# Fitting a minibinder to a STAS domain

How can a small protein cover a surface where greasy side chains lie among acidic and basic ones? Burying hydrocarbon is favorable, but polar groups buried alongside it need partners to replace the water they lose. A site on a STAS domain-containing protein from Actinomadura poses this problem to a 64-residue helical minibinder. Every structure and outcome here is computed, with no experimental confirmation.

Target: MQQVHLRVSRQPTGRLVSVAGVLDLATAPALERCLQALLDGPGGQITVDLSAVRFIDGRGLTVLLFAQRQARAQKRLLLLATPAPRVRRLLQITRTEARFAVYPPVLTTDS

Starting binder: SDLAAFFEYLADVKGDKHSEEELKKAIRAAERFLRNHPDSPFAENVEHSYPILKRRLKRVRAAQ

Folding the sequences together gives this model.
């Protein structure tokens, strides 16, 4: 059974979305709708906490990429907080990590 | 390359709503990827999504 849990909370800089579980073809649409609602709403930073993500697939990646493109177009910061190891790996092997602001900063020695 | 093939596959699974023909195309793309790139670091990703696509096709066919 594949599950995702999303929680939206306020922060001084904007909104935080905490994501837990599996971000895949079946569950990523829930995150997409959540992020779209925030992007359609008042400005401010959007932080996506990915520390509790156990697995992410390419569909999950495309949701994040699309949200980043929209945030950039609105001159808003989309920040990925504490991406879990599988998230970091997918960003690395797809060569998409540079498209995101990540906190804490990721130091990479990829060869 | 396997990276390019992976993004080609993702283009076929893009979106949330798929016709029967789009799902068949996505399933064929997943099977082709796994056949041609079995040792790719992306293989686990495609293998994870494959049963999801198959269940969606079954659901679409049942709904006519």
């Amino acid at each position: 059974m594949q599950q995702v849990h999303l929680r939206v909370s306020r922060q001084p800089t904007g909104r935080l979305v905490s994501v837990a579980g599996v971000l895949d073809l079946a569950t990523a649409p829930a995150l997409e709708r959540c992020l779209q609602a925030l992007l359609d709403g008042p400005g401010g930073q959007i932080t996506v906490d990915l520390s509790a993500v156990r697995f992410i697939d390419g569909r999950g990646l495309t949701v994040l990429l699309f949200a980043q493109r929209q945030a950039r177009a609105q001159k808003r910061l989309l920040l990925l907080a504490t991406p879990a190891p599988r998230v970091r790996r997918l960003l690395q092997i797809t060569r998409t990590e540079a498209r995101f602001a990540v906190y804490p900063p990721v130091l990479t020695t990829d060869s | 390359s396997d990276l390019a093939a992976f993004f080609e596959y993702l283009a076929d699974v893009k979106g949330d709503k798929h016709s029967e023909e789009e799902l068949k195309k996505a399933i064929r793309a997943a099977e082709r990827f796994l056949r041609n790139h079995p040792d790719s670091p992306f293989a686990e990703n495609v293998e994870h999504s494959y049963p999801i696509l198959k269940r969606r096709l079954k659901r679409v066919r049942a709904a006519q």

Each round makes swaps in the binder and compares the variant with the incumbent, the best design so far. Swaps made together share one outcome, so their separate effects usually remain uncertain.

## Round 1: His48Phe + Ser49His

Is the binder predicted to be worse than the incumbent after His48Phe + Ser49His?

Result: Yes, far worse. In binder helix 3, His48 hydrogen-bonds to target Asp24 and rests against Phe55, while Ser49 hydrogen-bonds to target Asp57. Phenylalanine cannot make the first bond, and histidine may crowd the second site. The variant has no reliable pose, so these are inferences.

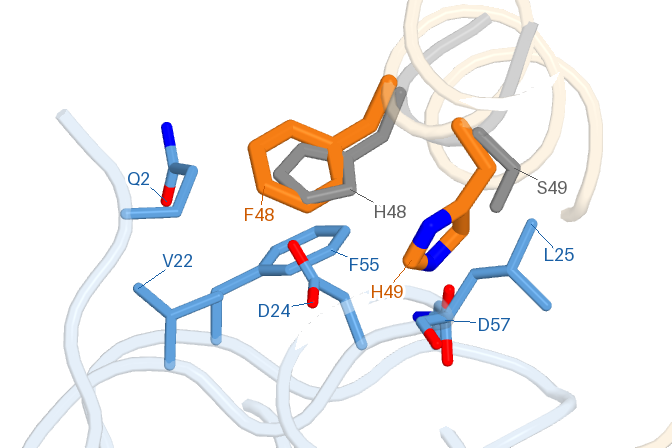
His48Phe + Ser49His overlaid on the incumbent's pose near target Asp24, Phe55 and Asp57, with old side chains gray, new ones orange and target residues blue. In every panel, a dashed line is a polar contact in that particular model; only those that persist from model to model count as bonds in the text.

## Round 2: Asp16Gly + Asn45Ile

True or false: Asp16Gly + Asn45Ile is expected to outperform the incumbent.

Result: False, it falls far short. Binder loop residue Asp16 forms a salt bridge with target Arg59, and Asn45 in helix 3 hydrogen-bonds to the target backbone at Ile56 and Gly58. Neither replacement side chain can do these jobs, and no dependable complex emerges.

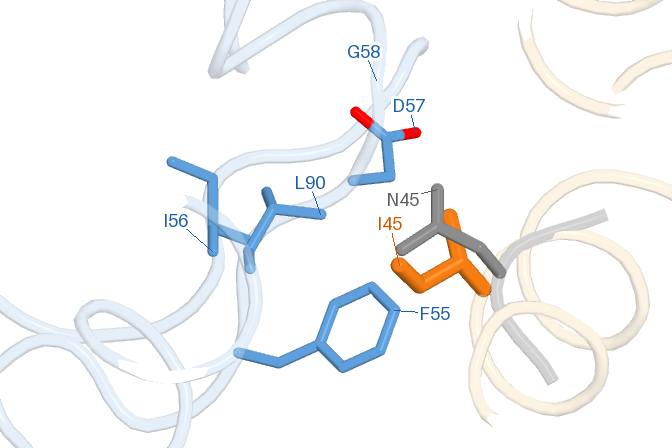
Asn45Ile beside target Ile56, Asp57 and Gly58.

## Round 3: Phe42Tyr + Glu44Lys + Ser49Phe

Is Phe42Tyr + Glu44Lys + Ser49Phe a stronger or weaker predicted binder than the incumbent?

Result: Much weaker, with its placement uncertain. Binder Phe42 lies against target Ile93 and Thr94, and Glu44 pairs with target Arg86. Lysine would turn that attraction into repulsion, while phenylalanine at 49 cannot hydrogen-bond to target Asp57.

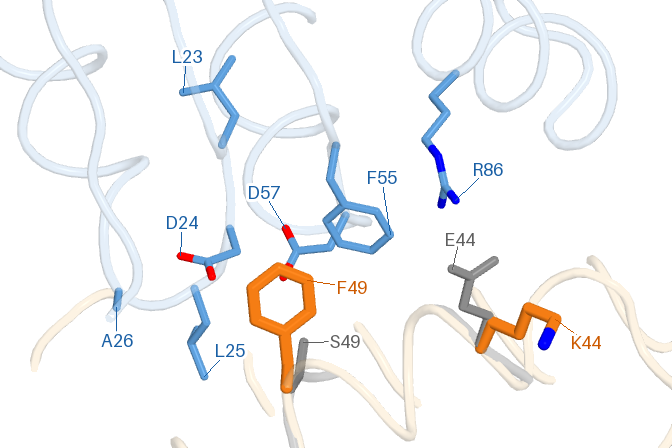
Ser49Phe and Glu44Lys overlaid on the incumbent's pose near target Asp57 and Arg86.

## Round 4: Leu10Tyr + Ser49Gly

Does Leu10Tyr + Ser49Gly worsen predicted binding relative to the incumbent?

Result: Yes, greatly, and no convincing pose remains. Leu10 in binder helix 1 sits against target Gly58, where tyrosine may be too large. Glycine at 49 removes the hydroxyl that meets target Asp57 and tends to loosen helices.

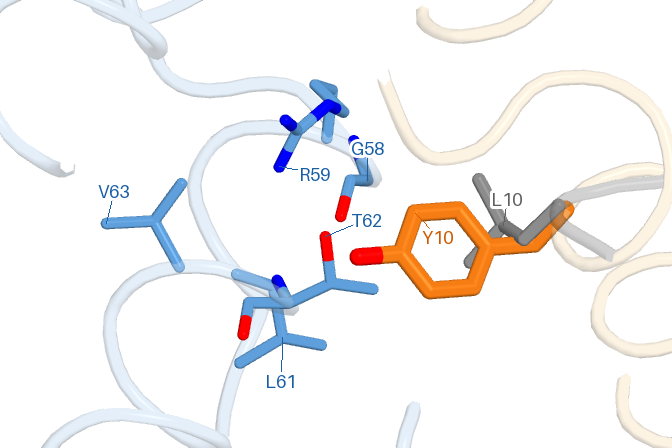
Leu10Tyr overlaid on the incumbent's pose near target Gly58 and Thr62.

## Round 5: Phe6Thr + Val13Trp

True or false: Phe6Thr + Val13Trp is predicted to beat the incumbent.

Result: False, it does far worse. Binder Phe6 covers target Gly58 and Thr94, a span threonine probably cannot fill. Binder Val13 only grazes target Leu25 and Arg59, but whether tryptophan fits there is unclear without a trustworthy pose.

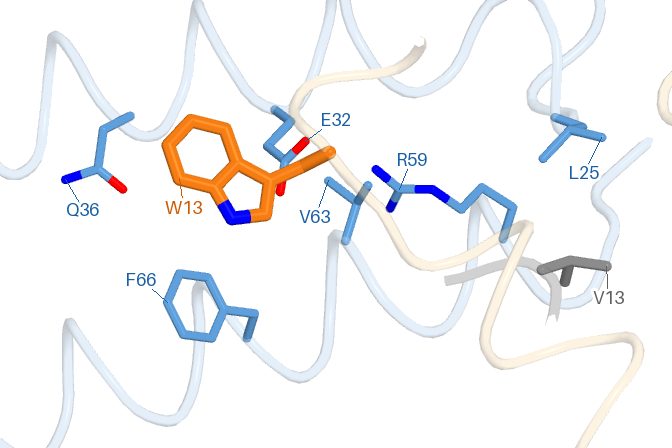
Val13Trp overlaid on the incumbent's pose near target Leu25 and Arg59.

## Round 6: Phe7Leu + Asp16Glu

Should Phe7Leu + Asp16Glu bind more strongly or more weakly than the incumbent, as modelled?

Result: Far more weakly, with no settled pose. Leucine shrinks the binder side chain touching target Thr94. Glutamate keeps the charge that attracts target Arg59, but also the charge that repels nearby Glu32. Even conservative swaps can evidently disrupt this predicted interface.

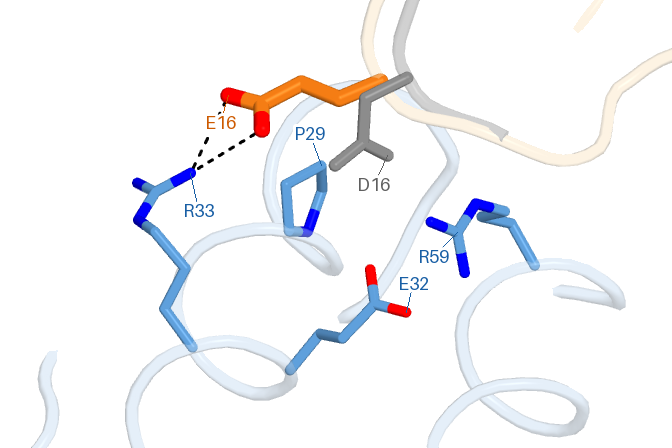
Asp16Glu among target Pro29, Glu32 and Arg59.

## Round 7: Phe7Ser + Asp16Gln + Arg56Phe

Is predicted binding worse than the incumbent's after Phe7Ser + Asp16Gln + Arg56Phe?

Result: Yes, it is worse. Binder Ser7 loses the contact with target Thr94, and Gln16 gives up the salt bridge, merely brushing target Glu32. Binder Phe56 lies against target Leu25 and Ala26 but lacks arginine's hydrogen bond to the Leu25 backbone. New packing of binder Val13 on Leu25 apparently cannot compensate.

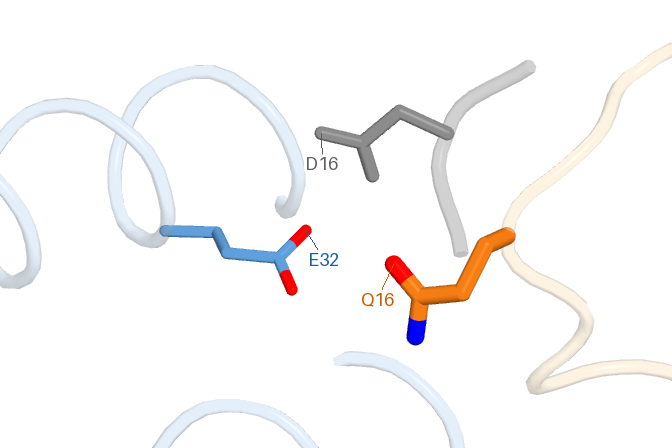
Asp16Gln near target Glu32, with the old binder overlaid on the new pose.

## Round 8: Leu3Gln + Phe6Trp + Glu44Gln

True or false: Leu3Gln + Phe6Trp + Glu44Gln is expected to bind better than the incumbent.

Result: False, it binds far worse in the prediction. Binder Trp6 keeps phenylalanine's contacts and adds target Leu90, but binder Phe7 loses target Thr94. Where binder Leu3 nestles against target Thr94 and Arg95, glutamine hardly reaches Thr94. Neutralizing binder Glu44 also removes the salt bridge to target Arg86.

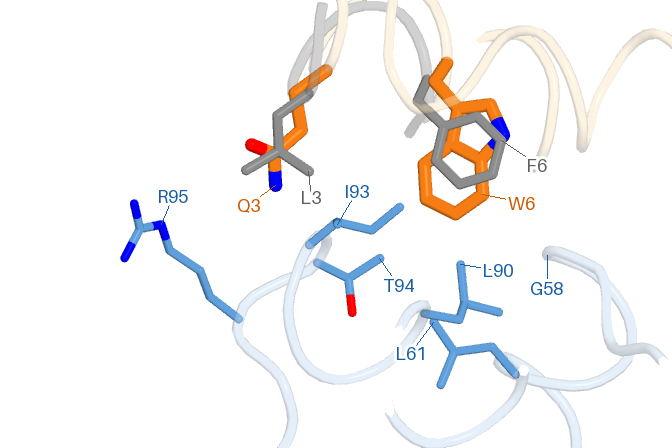
Phe6Trp and Leu3Gln near target Leu90, Thr94 and Arg95.

## Round 9: Pro41Tyr + Glu44Tyr + His48Ser

Which describes Pro41Tyr + Glu44Tyr + His48Ser: a stronger predicted binder than the incumbent, or a weaker one?

Result: A far weaker one, without a credible pose. Binder Pro41 skims target Arg89 and Ile93 and may help shape its own loop. Tyrosine at 44 cannot form the salt bridge with target Arg86, and serine at 48 is probably too short to span target Asp24 and Phe55.

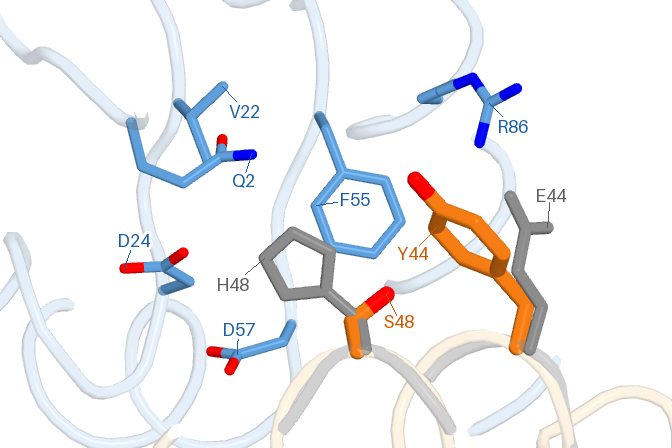
His48Ser and Glu44Tyr overlaid on the incumbent's pose near target Asp24, Phe55 and Arg86.

## Round 10: Leu10Val + Phe42Tyr + Ile52Leu

Does the predicted binding fall below the incumbent's with Leu10Val + Phe42Tyr + Ile52Leu?

Result: Yes, it is weaker. Binder Val10 still meets target Gly58, Tyr42 adds a hydrogen bond to the target's Ile93 backbone, and Leu52 shifts from target Leu25 and Ala26 to Asp24 and Leu25. Further contacts appear with target Arg59, Leu61 and Thr62, so the contacts do not explain the decline.

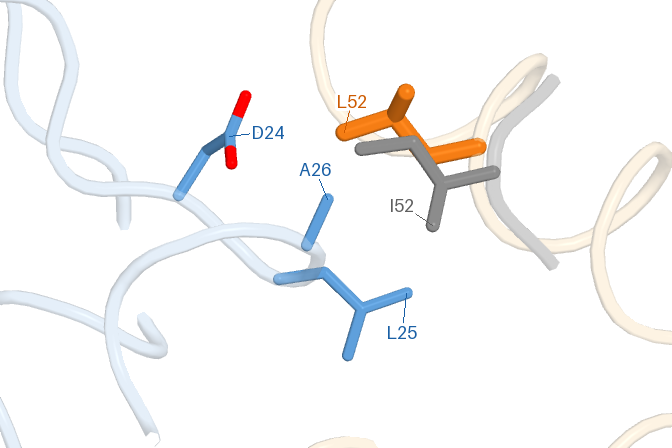
Ile52Leu beside target Asp24, Leu25 and Ala26.

## Round 11: Leu3Arg + Asp16Ile + Phe42Leu

True or false: Leu3Arg + Asp16Ile + Phe42Leu is predicted to outperform the incumbent.

Result: True, and it becomes the incumbent. Binder Arg3 keeps the packing against target Thr94 and Arg95, plausibly through its long hydrocarbon stem, despite the like charge of Arg95. Binder Ile16 has no lasting contact, shedding both the attraction to target Arg59 and the repulsion from Glu32. Binder Leu42 keeps target Ile93 but releases Thr94.

Meanwhile, binder Phe7, Val13 and Pro41 gain contacts with target Leu61, Leu25 and Ile93, respectively. A better overall hydrophobic fit may explain the gain, though no single swap can claim it.

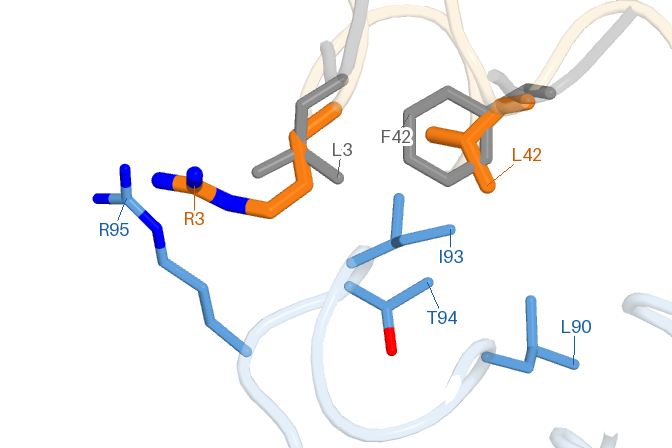
Leu3Arg and Phe42Leu near target Ile93, Thr94 and Arg95.

## Round 12: Lys14Arg + Asn45Asp

Is Lys14Arg + Asn45Asp expected to be a stronger or weaker binder than the new incumbent?

Result: A weaker one. Binder Arg14 settles against target Phe66, which lysine only brushes. Binder Asp45 keeps the backbone hydrogen bond to target Gly58 but loses the one to Ile56 and brings negative charge beside Asp57, a likely cost. Binder Arg56 also loses its packing against target Leu25.

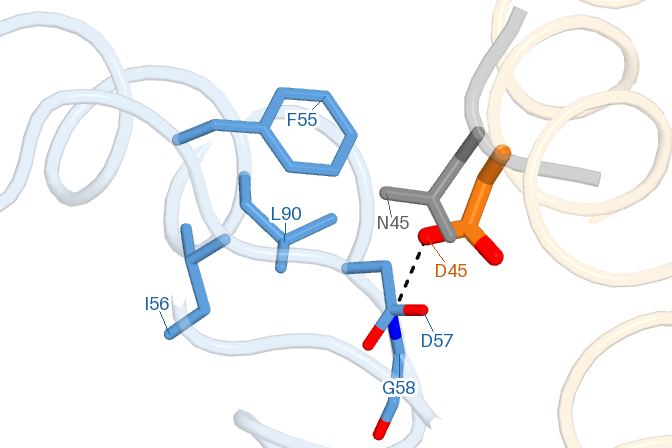
Asn45Asp near target Ile56, Asp57 and Gly58.

## Round 13: Phe6His + Phe7Leu

Is the binder expected to be worse than the incumbent after Phe6His + Phe7Leu?

Result: Yes, by a wide margin, and its pose is unresolved. The two binder phenylalanines together cover target Gly58, Leu61 and Thr94. A more polar ring and a smaller aliphatic side chain probably cover this patch less well.

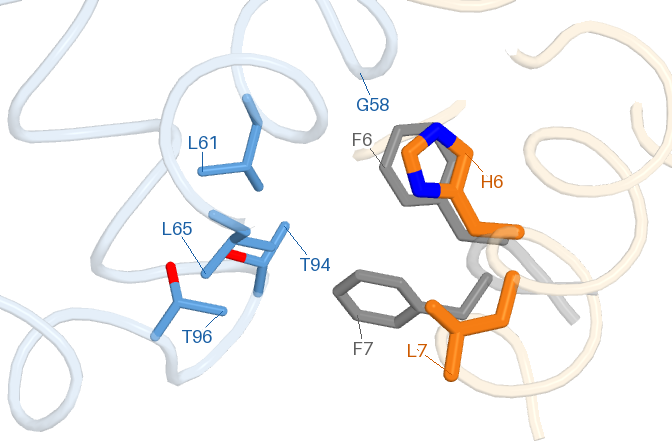
Phe7Leu and Phe6His near target Gly58, Leu61 and Thr94.

## Round 14: Phe6Leu + Leu42Met

True or false: Phe6Leu + Leu42Met should surpass the incumbent in predicted binding.

Result: False, it trails badly and has no reliable placement. Both binder positions stay hydrophobic, which suggests that shape matters. Leucine lacks a flat ring to lay over target Gly58, and methionine puts a more flexible chain where leucine meets target Ile93.

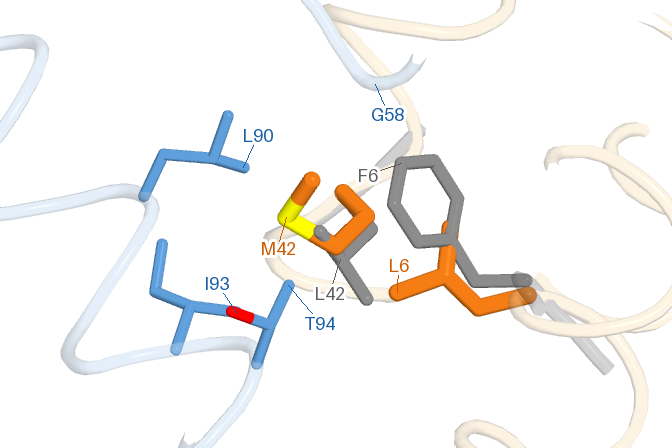
Leu42Met and Phe6Leu overlaid on the incumbent's pose near target Gly58, Ile93 and Thr94.

## Round 15: Arg3Glu + Asn45Ile

Does Arg3Glu + Asn45Ile give stronger or weaker predicted binding than the incumbent?

Result: Far weaker, with no dependable pose. Glutamate might be expected to attract target Arg95, but it also shortens the binder side chain lying there. As in round 2, isoleucine removes the binder amide that bonds to the target backbone at Ile56 and Gly58, a plausible shared cause.

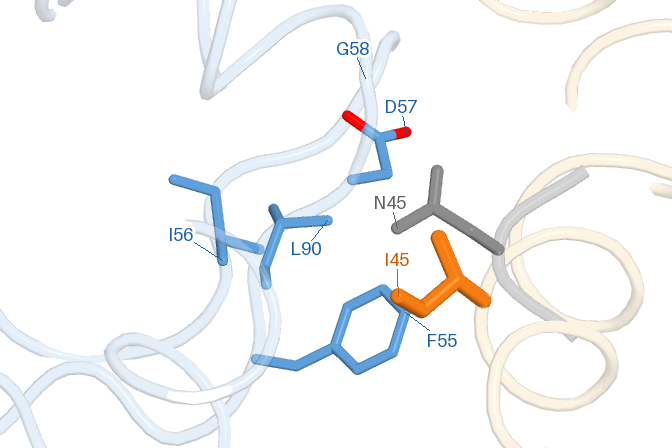
Asn45Ile beside target Ile56, Asp57 and Gly58.

## Round 16: Leu10Arg + Ile52Met

Is modelled binding poorer than the incumbent's after Leu10Arg + Ile52Met?

Result: Yes, far poorer, leaving the pose in doubt. Arginine would bring bulk and charge to the contact with target Gly58, next to the positive Arg59. Methionine replaces the compact, branched binder side chain resting on target Leu25 and may fit less snugly.

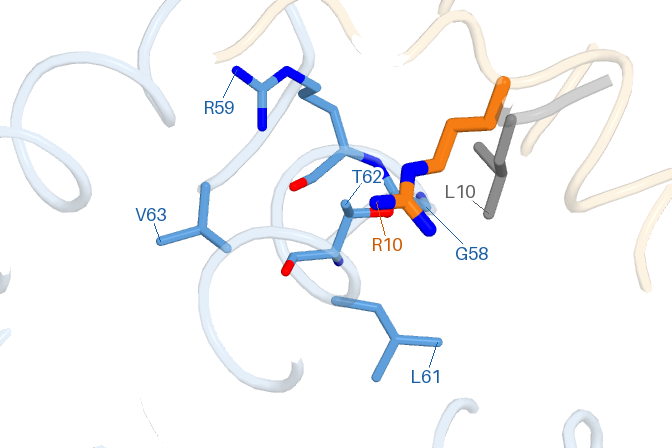
Leu10Arg overlaid on the incumbent's pose near target Gly58 and Arg59.

## Round 17: His48Asp + Arg56Ile

True or false: His48Asp + Arg56Ile is predicted to improve on the incumbent.

Result: False, it is far worse, and no convincing complex forms. Aspartate would face target Asp24 with a like charge in place of a hydrogen-bonding ring. Isoleucine cannot reproduce binder Arg56's hydrogen bond to the target's Leu25 backbone.

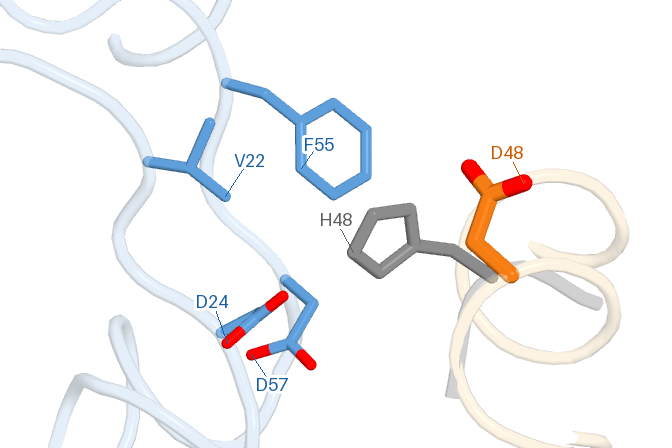
His48Asp overlaid on the incumbent's pose near target Asp24 and Phe55.

## Round 18: Val46Phe + Ser49Asp

Which describes Val46Phe + Ser49Asp: a stronger predicted binder than the incumbent, or a weaker one?

Result: A stronger one, and it takes over as incumbent. Binder position 46 makes no consistent target contact as either residue. Binder Asp49 trades serine's hydrogen bond to target Asp57 for packing against Leu25 and Asp57, despite the like charges.

Elsewhere, binder Phe6 takes over target Leu61 from Phe7, Glu44 reaches target Phe55, and the Gly15 backbone bonds to target Arg59. Binder Asn45 loses its contacts with target Ile56 and Asp57. Phe46 may adjust the binder's internal packing, but the contacts leave the cause of the gain open.

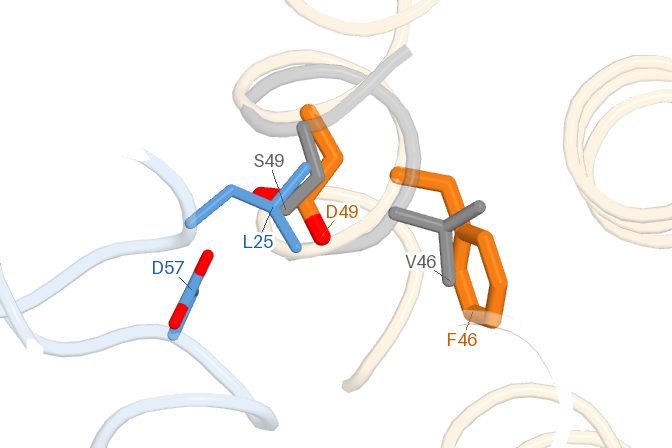
Ser49Asp and Val46Phe, with target Leu25 and Asp57.

## Round 19: Asn45Asp + Leu53Met

Is the binder predicted to be worse than the new incumbent after Asn45Asp + Leu53Met?

Result: Yes, far worse. Binder Met53 touches target Leu25 as leucine does, and Asp45 keeps the bond to target Gly58. However, binder Asp45 and Asp49 now both sit near target Asp57, probably concentrating too much negative charge. Binder Phe6 also loses target Leu61, and Val13 loses target Leu25.

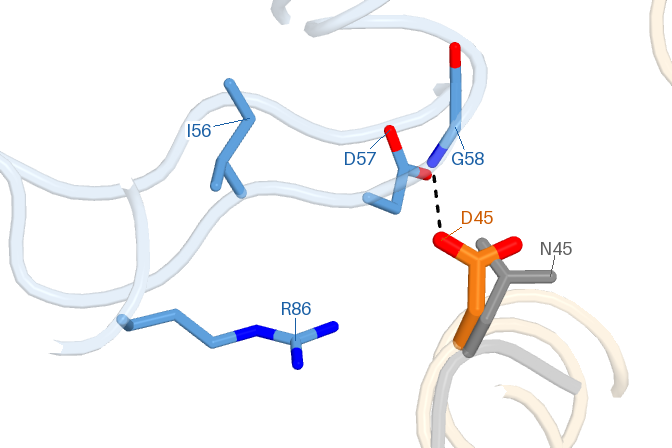
Asn45Asp near target Asp57, Gly58 and Arg86.

## The overall best design

The best design comes from round 18 and carries Leu3Arg + Asp16Ile + Phe42Leu + Val46Phe + Ser49Asp. It is predicted to bind far better than the starting design, with a confidently modelled interface.

Final binder: SDRAAFFEYLADVKGIKHSEEELKKAIRAAERFLRNHPDSPLAENFEHDYPILKRRLKRVRAAQ

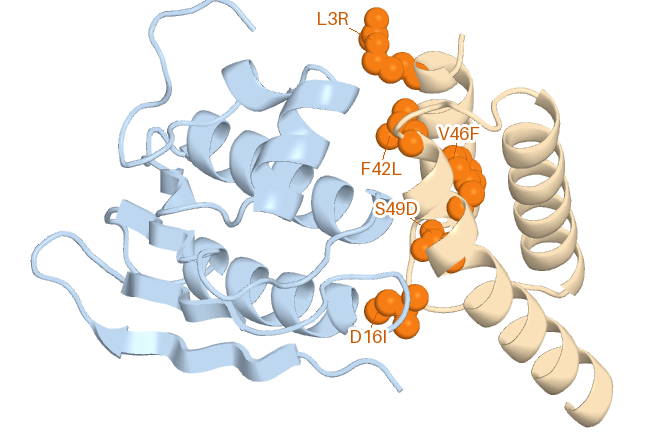
The whole final complex, with the target pale blue, the binder pale orange and side chains that differ from the start shown as orange spheres.

## What this target wants

The predictions favor close hydrophobic coverage in two areas. Binder Phe6, Phe7 and Leu10 cover the patch around target Gly58, Leu61 and Thr94, with Pro41 and Leu42 on neighboring Ile93 and a long side chain at position 3 against Arg95. Binder Val13, Ile52, Leu53 and Arg56 surround target Leu25.

They also favor specific polar partners: a neutral amide at binder position 45 for the target's Gly58 backbone, histidine at 48 for target Asp24, glutamate at 44 for target Arg86, and arginine at 56 for the target's Leu25 backbone. Position 49 accommodates a small polar residue, serine or aspartate, and the salt bridge from position 16 is dispensable.

The predictions discourage replacing the helix 1 phenylalanines, putting isoleucine or aspartate at 45, reversing the charge at 44, or placing a ring or glycine at 49. Because every swap comes with others, these preferences are inferred from combinations.